The surface this nanobody covers belongs to a rhodanese-related sulfurtransferase from Romboutsia lituseburensis. It spans one face of a glutamate-rich helix, the strands beside it, and nearby loops of polar and charged residues. Structures and binding outcomes alike are computed here, and none has been checked by experiment.

Target sequence: MKFFYDLFKGKKYSDIDGEELKEMIKNDKKLILLDVRSKGEHSSFNIPKSKNIPLGELSLSLDKLKSYKDRNIVVYCASGARSRSGAKILTKNGFENVYNLKGGVYSYKK

Starting nanobody: QVQLVESGGGLVQPGRSLRLSCAASGYSIRTKVMAWYRQAPGKQRELVASIGILGRAEYADSVKGRFTISRDNGKNTVYLQMNSLKPEDTAVYYCNVNHSNYWGQGTQVTVSS

This is the structural model for those sequences.
């Protein structure tokens, strides 16, 4: 139920999968990868060249990202749940090129 | 700076077809999710169709089977083929990048007998 409701309820970011992320990395050298997992999770395993700002710190850290408002930003976490929240925070604060990696970090294969 | 220029609208009779175009400049659309929205008088803007980075399309129920979104990354252009048009399709149609808050002028589609 609500498949089209969720797709069309006016979210201001797009969900992408790992293959789409691969295409973005290949074609956009200025892509920002944002890991909203804990620092421990990030240190254990991450997508190369990712920035790490844990979700609980993201709202207070937006000034660290403000110069990237015109760049593609892909937000990811372990499974996609935290990164949806991170994507919402970004889009609410004027970021208009925001993507959420569905399935989280393990859905990406380089 | 990104610019989106919609074209191809017009006045047509029910059952006819139109093809809308959206020419983008300032960015390559290759790494963007692209979409068409529409806004009828007195109504909120609504999503009509979106197309992913690898070409996967999704549609509002009201247009499925009648409308086709497509992209030509080489021409930096997105299209909306609109078949079997109904009076309910009357609206200004807007191209959009990544469901963002940036909007062009749009193109008017009027379906009336």

Numbering runs sequentially along each chain and follows no antibody scheme. At the start, Arg30, Thr31, Lys32 and Val33 of the binder's CDR1 reach from the target's helix to its strands. In CDR2, Ile53 and Leu54 lie on the helix and Arg56 forms a salt bridge with target Asp17. In CDR3, Asn98 meets the strands and Ser100 rests against target Glu96. Each mutant is made from, and compared with, the best design so far, called the working design.

## Mutant 1: K32Y

K32Y, in CDR1, is predicted to impair binding severely. Lys32 donates hydrogen bonds to target Asn72 and Asn97, whereas the tyrosine mutant cannot be placed on the target with confidence. A rigid ring probably cannot reach between these amides as a flexible chain does.

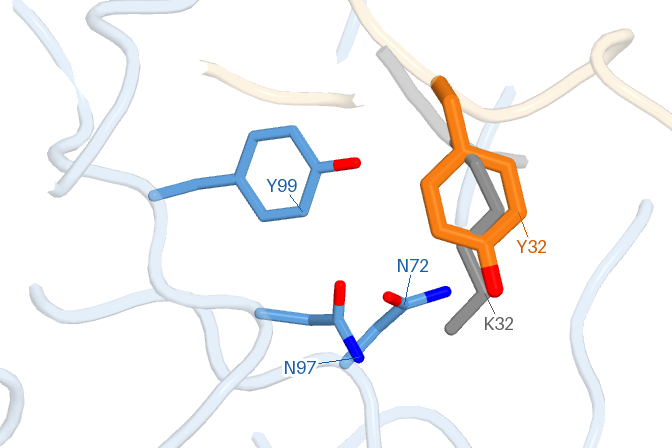
K32Y near target Asn72, Asn97 and Tyr99, with the old side chain gray, the new one orange and target residues blue, as in all close-ups. Here and below, any dashes link polar atoms that lie close in one sampled model; the text goes by what most predictions agree on, which may be fewer bonds.

## Mutant 2: R30S

R30S ranks lower than the working design. Arg30 of CDR1 lies against Asn27 of the target helix, while serine makes no lasting contact. Binder Ile53 gains packing against target Glu20, but this apparently does not make up for the lost reach of the long side chain.

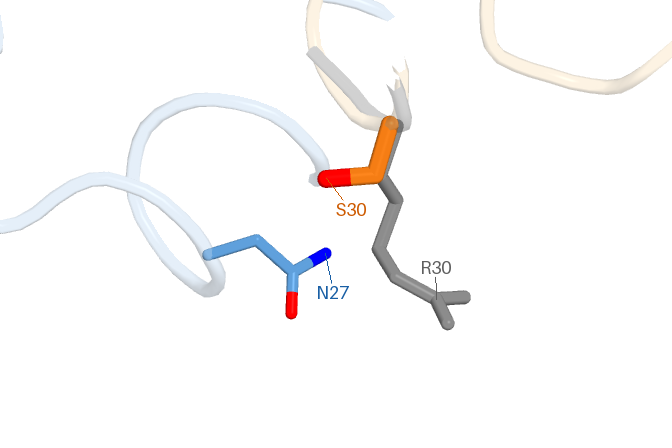
R30S beside target Asn27.

## Mutant 3: K32Q, V33L and Y59F

Together, K32Q, V33L and Y59F are predicted to improve binding, and all three pass into the working design. The nanobody shifts on the target. Gln32 keeps lysine's hydrogen bond to target Asn72 and exchanges Asn97 for Tyr99, its flexible amide being a plausible match for these polar neighbours.

Val33 packs against target Ser14, whereas Leu33 makes a backbone hydrogen bond to target Tyr99, and binder Thr31 loses its own backbone bond to that residue. Position 59 has no stable contact before or after. The gain cannot be assigned to any one change.

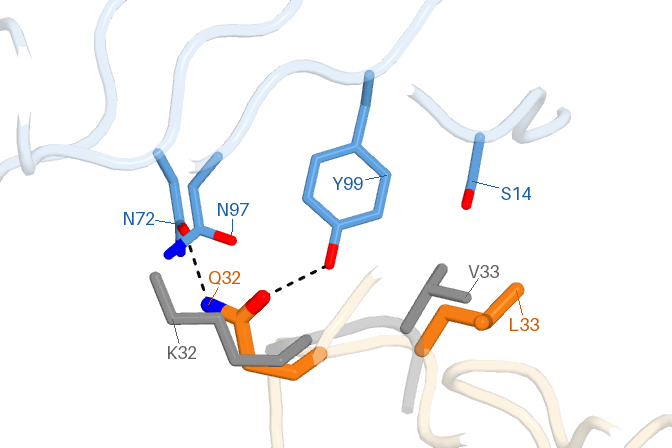
K32Q and V33L with target Ser14, Asn72, Asn97 and Tyr99.

## Mutant 4: H99F

H99F, in CDR3, is expected to reduce affinity sharply. His99 only brushes the target stretch from Lys11 to Ser14, yet phenylalanine leaves no reliable model of the complex. Such light contacts do not explain the loss, though histidine's polarity may matter beside this lysine-rich loop.

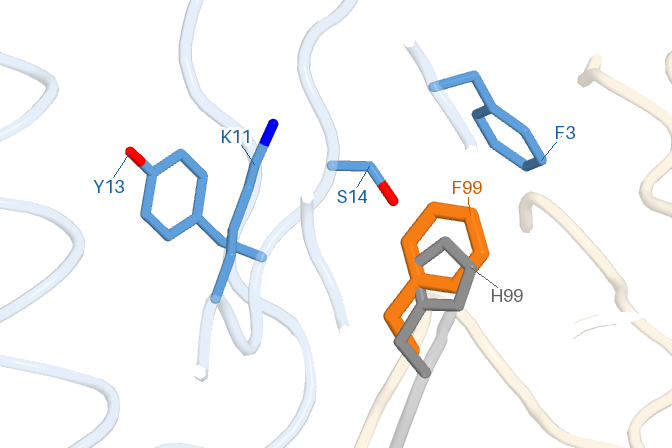
H99F with target Phe3, Lys11, Tyr13 and Ser14.

## Mutant 5: Y27I

Y27I scores above the working design and is carried forward. Both tyrosine and isoleucine merely graze target Asn97, so direct contact does not account for the gain. The nanobody shifts again, and the smaller, branched residue may act by altering how CDR1 sits.

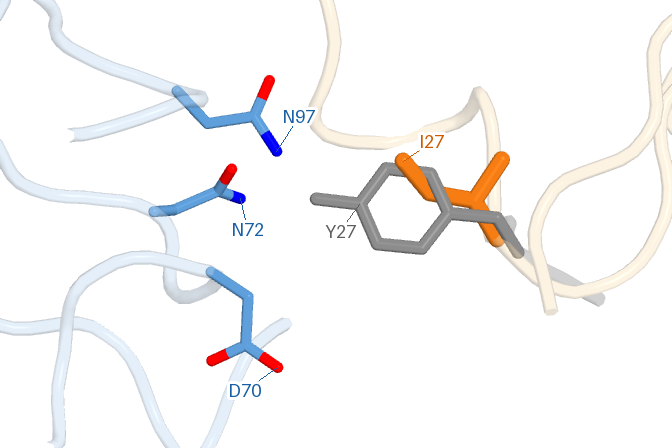
Y27I near target Asp70, Asn72 and Asn97.

## Mutant 6: I53R

I53R is predicted to be strongly deleterious. Ile53 of CDR2 packs against Glu20, Glu23 and Met24 of the target helix, and with arginine no dependable binding arrangement emerges. Although the glutamates might seem to invite a positive charge, the site appears to suit a compact hydrophobe resting on their methylene groups and the methionine.

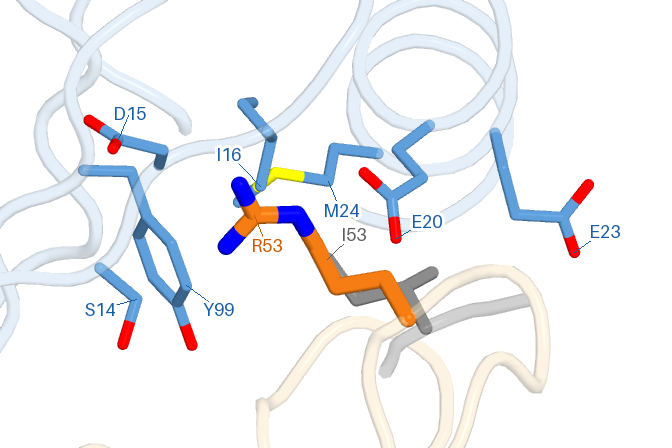
I53R, laid onto the earlier design's pose, with target residues including Glu20, Glu23, Met24 and Tyr99.

## Mutant 7: R30Y, I53H and N98M

The combination of R30Y, I53H and N98M ranks far lower, and its position on the target is uncertain. Binder Arg30 and Ile53 both pack on the helix in the working design, while Asn98 hydrogen-bonds to target Ser14 and the backbone of Val98 and packs against Tyr99. Methionine cannot reproduce those bonds, but any of the three changes could be responsible.

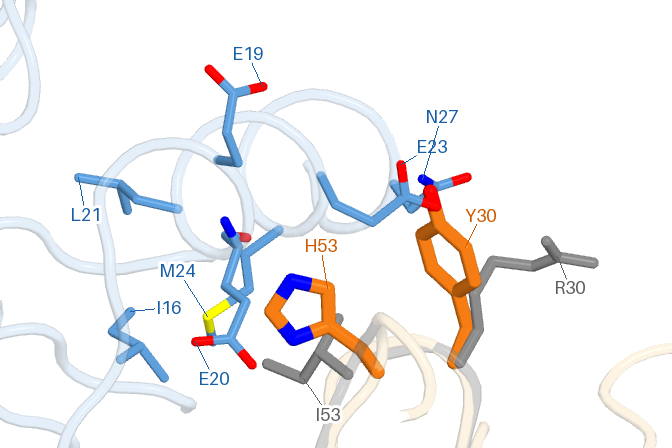
I53H and R30Y, laid onto the earlier design's pose, with target residues including Glu20, Glu23, Met24 and Asn27.

## Mutant 8: N98R

On its own, N98R scores far below the working design, with no convincing fit to the target. The short amide of Asn98 bridges target Ser14 and the Val98 backbone. Arginine can also donate hydrogen bonds, but is probably too long to make them at such close range.

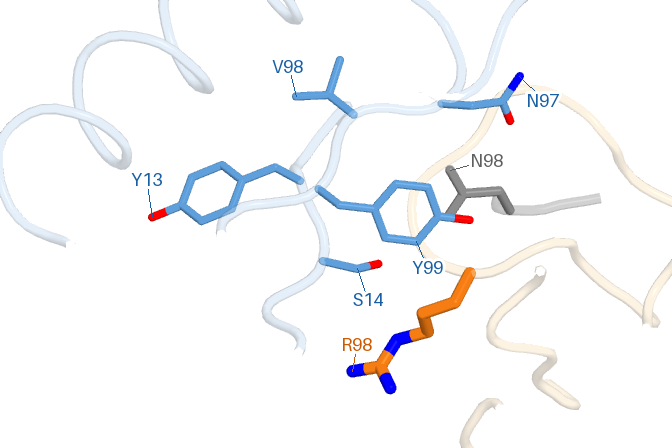
N98R with target Tyr13, Ser14, Asn97, Val98 and Tyr99.

## Mutant 9: L54R

L54R is predicted to impair binding greatly. Leu54 of CDR2 lies across target Glu19, Glu20 and Glu23. Arginine still packs against Glu19 and Glu20 but loses Glu23 and forms no salt bridge. Covering the glutamates' nonpolar stems seems to matter more than complementing their charge.

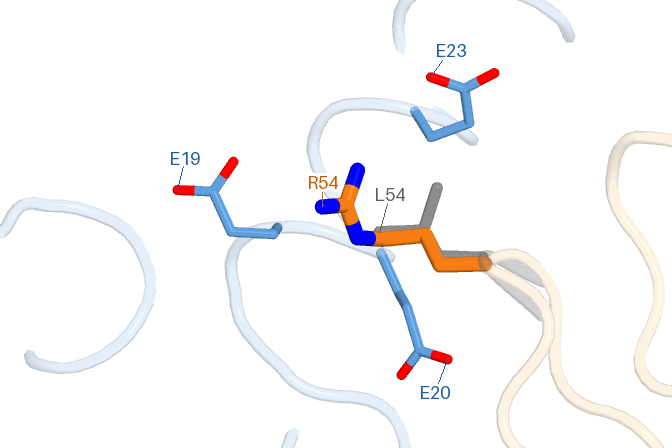
L54R against target Glu19, Glu20 and Glu23.

## Mutant 10: N101G

N101G, in CDR3, is expected to enhance affinity and joins the working design. Asn101 packs against and hydrogen-bonds to target Lys12, whereas glycine bonds through its backbone to target Glu96. As the nanobody shifts, its Thr31 gains packing against target Met24 and Asp28, and its Tyr102 gains a hydrogen bond to target Asp70. Removing a side chain may let the loop settle in a way that benefits the wider interface.

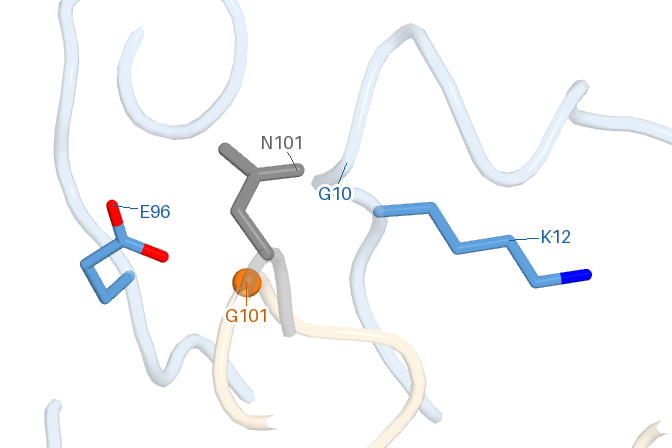
N101G with target Gly10, Lys12 and Glu96.

## Mutant 11: N98E

For N98E, the change is predicted to be highly deleterious, and no trustworthy complex is obtained. Binder Asn98 now hydrogen-bonds to target Asn97 as well as Ser14 and the Val98 backbone. Glutamate is longer, is charged and lacks the amide's donor group, any of which could disrupt this network.

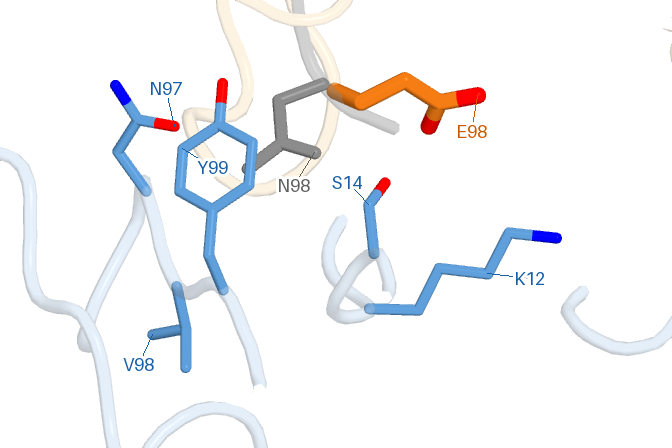
N98E, laid onto the earlier design's pose, with target Lys12, Ser14, Asn97, Val98 and Tyr99.

## Mutant 12: G52I

With G52I, the design ranks much lower. Gly52 of CDR2 makes only glancing contact with target Glu20, and the isoleucine mutant has no well-defined placement. A branched side chain may crowd the helix or distort the loop that presents Ile53 and Leu54.

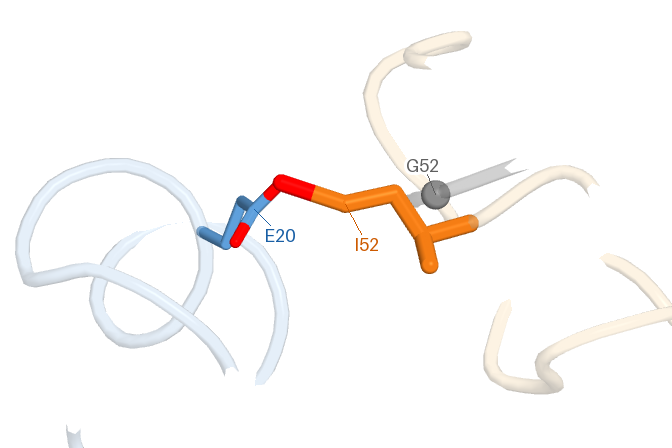
G52I beside target Glu20.

## Mutant 13: N98Q

N98Q is expected to reduce affinity markedly. Glutamine keeps the amide with which Asn98 binds target Ser14, Asn97 and Val98, yet no confident complex results. Since it adds only a methylene group, the position appears to depend on exact length as well as chemistry.

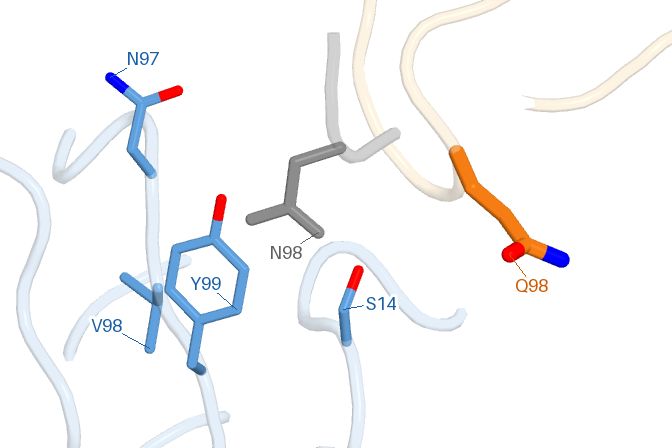
N98Q with target Ser14, Asn97, Val98 and Tyr99.

## Mutant 14: N98R

Made in the present working design, N98R again scores far below it and cannot be positioned reliably. The changes adopted at binder positions 27 and 101, like the shifts that accompany them, seem to have made no room for a longer residue in asparagine's hydrogen-bond network.

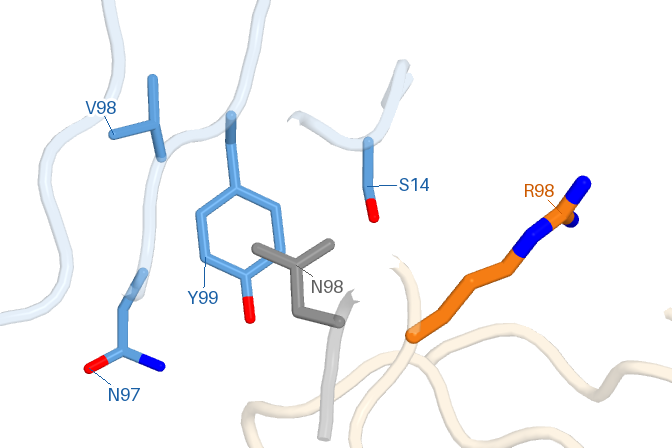
N98R with target Ser14, Asn97, Val98 and Tyr99.

## Mutant 15: Y102W

Y102W, in CDR3, is predicted to be beneficial, and the mutant becomes the working design. Tyr102 hydrogen-bonds to target Asp70 and packs against Glu96, whereas tryptophan spreads over Asp70, Glu96 and Asn97. The broader ring seems to outweigh the loss of both the hydroxyl's bond and the one between binder Gln32 and target Asn72.

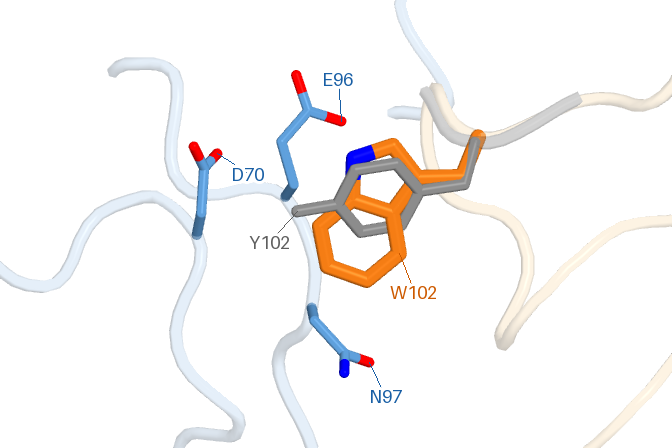
Y102W against target Asp70, Glu96 and Asn97.

## Mutant 16: L33V

L33V, which restores the starting residue, is predicted to be neutral, so leucine stays. Valine keeps the backbone hydrogen bond to target Tyr99 and adds packing against Ser14 and Tyr99, without a clear benefit. The main-chain bond, available to either residue, may be what counts here.

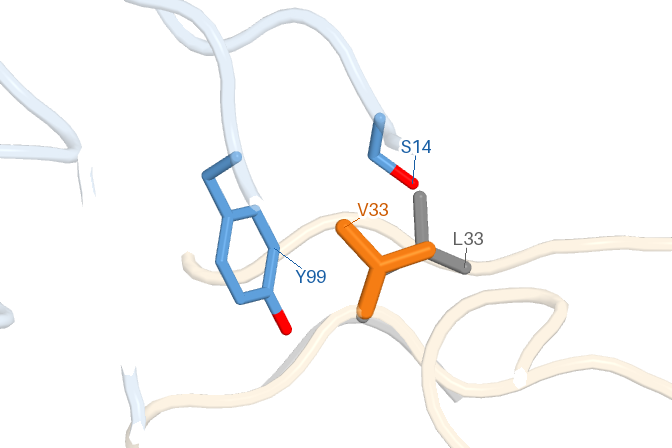
L33V with target Ser14 and Tyr99.

## Mutant 17: G101L

G101L ranks lower than the working design. Glycine's backbone bond to target Glu96 gives way to leucine packing against target Tyr5 and Lys9, and binder Trp102 picks up a hydrogen bond to Glu96. As with asparagine, a side chain here meets the target's N-terminal segment, apparently a poorer arrangement than the one glycine allows.

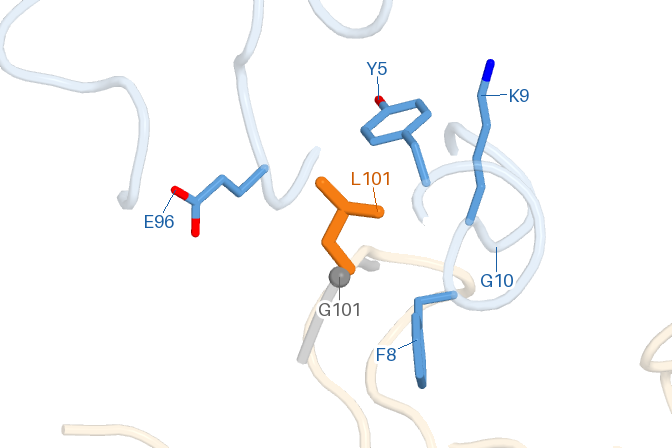
G101L with target Tyr5, Phe8, Lys9, Gly10 and Glu96.

## Mutant 18: L33Y, I53W and L54Y

L33Y, I53W and L54Y together are predicted to impair binding substantially. Tyr33 keeps the backbone bond to target Tyr99, packs against Ser14 and Tyr99, and hydrogen-bonds to Glu20 and the Asp15 backbone. Trp53 retains target Glu20 and Met24 and trades Glu23 for Ile16 and Tyr99, while Tyr54 keeps only Glu20.

Binder Thr31 gains packing against target Glu23 but loses its contact with Asp28 and its backbone bond to Asn72. The large rings may disturb the seating of both loops despite their new contacts, though their separate effects are unknown.

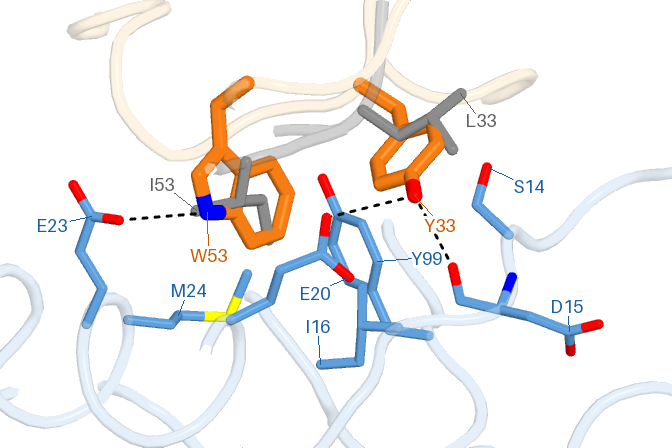
I53W and L33Y with target Ser14, Asp15, Ile16, Glu20, Glu23, Met24 and Tyr99.

## Mutant 19: L54K

L54K scores below the working design. Lysine forms a salt bridge with target Asp17 and still packs against Glu20, but gives up leucine's contacts with Glu19 and Glu23. Binder Thr31 also loses target Asp28. As with arginine, positive charge seems a poor exchange for nonpolar coverage of the helix.

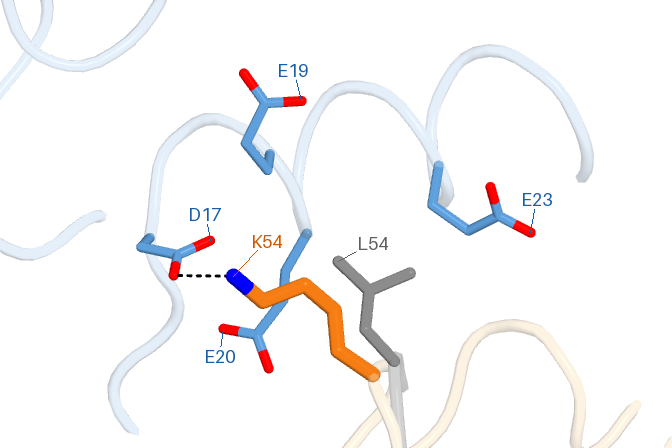
L54K with target Asp17, Glu19, Glu20 and Glu23.

## The resulting design

The best design overall is mutant 15, which carries Y27I, K32Q, V33L, Y59F, N101G and Y102W. It ranks far higher than the starting nanobody, and its interface is predicted with confidence.

Final sequence: QVQLVESGGGLVQPGRSLRLSCAASGISIRTQLMAWYRQAPGKQRELVASIGILGRAEFADSVKGRFTISRDNGKNTVYLQMNSLKPEDTAVYYCNVNHSGWWGQGTQVTVSS

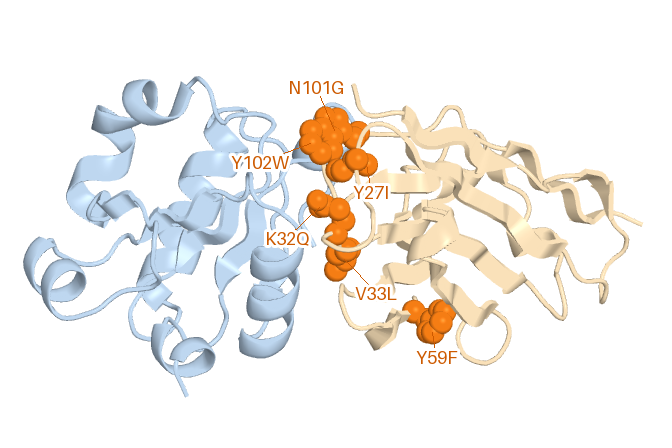
The whole final complex, with the target pale blue, the binder pale orange and the side chains that differ from the start as orange spheres.

## What this target asks of a binder

On the target helix, the predictions favor aliphatic packing from binder Ile53 and Leu54, with glycine retained at 52. Positive charge at 53 or 54 fares poorly despite the acidic surroundings, as does the combination of large aromatics at 33, 53 and 54. Farther along, binder Arg30 is preferred to serine against target Asn27, and Thr31 covers target Met24, Asn27 and Asp28.

At the strands, the predictions favor precisely placed hydrogen bonds. Binder Asn98 is central, bonding to target Ser14, Asn97 and Val98, and every longer replacement tried ranks far lower. Binder position 32 accommodates a flexible polar residue, finally a glutamine bonded to target Asn97 and Tyr99, whereas tyrosine is best avoided. Leucine and valine serve about equally at 33, where the backbone binds target Tyr99.

By the target's loops, the predictions favor binder Gly101, its backbone bonded to target Glu96, and the broad ring of Trp102 over target Asp70, Glu96 and Asn97. Lightly contacting binder positions matter too, with isoleucine preferred to tyrosine at 27 and histidine strongly preferred to phenylalanine at 99.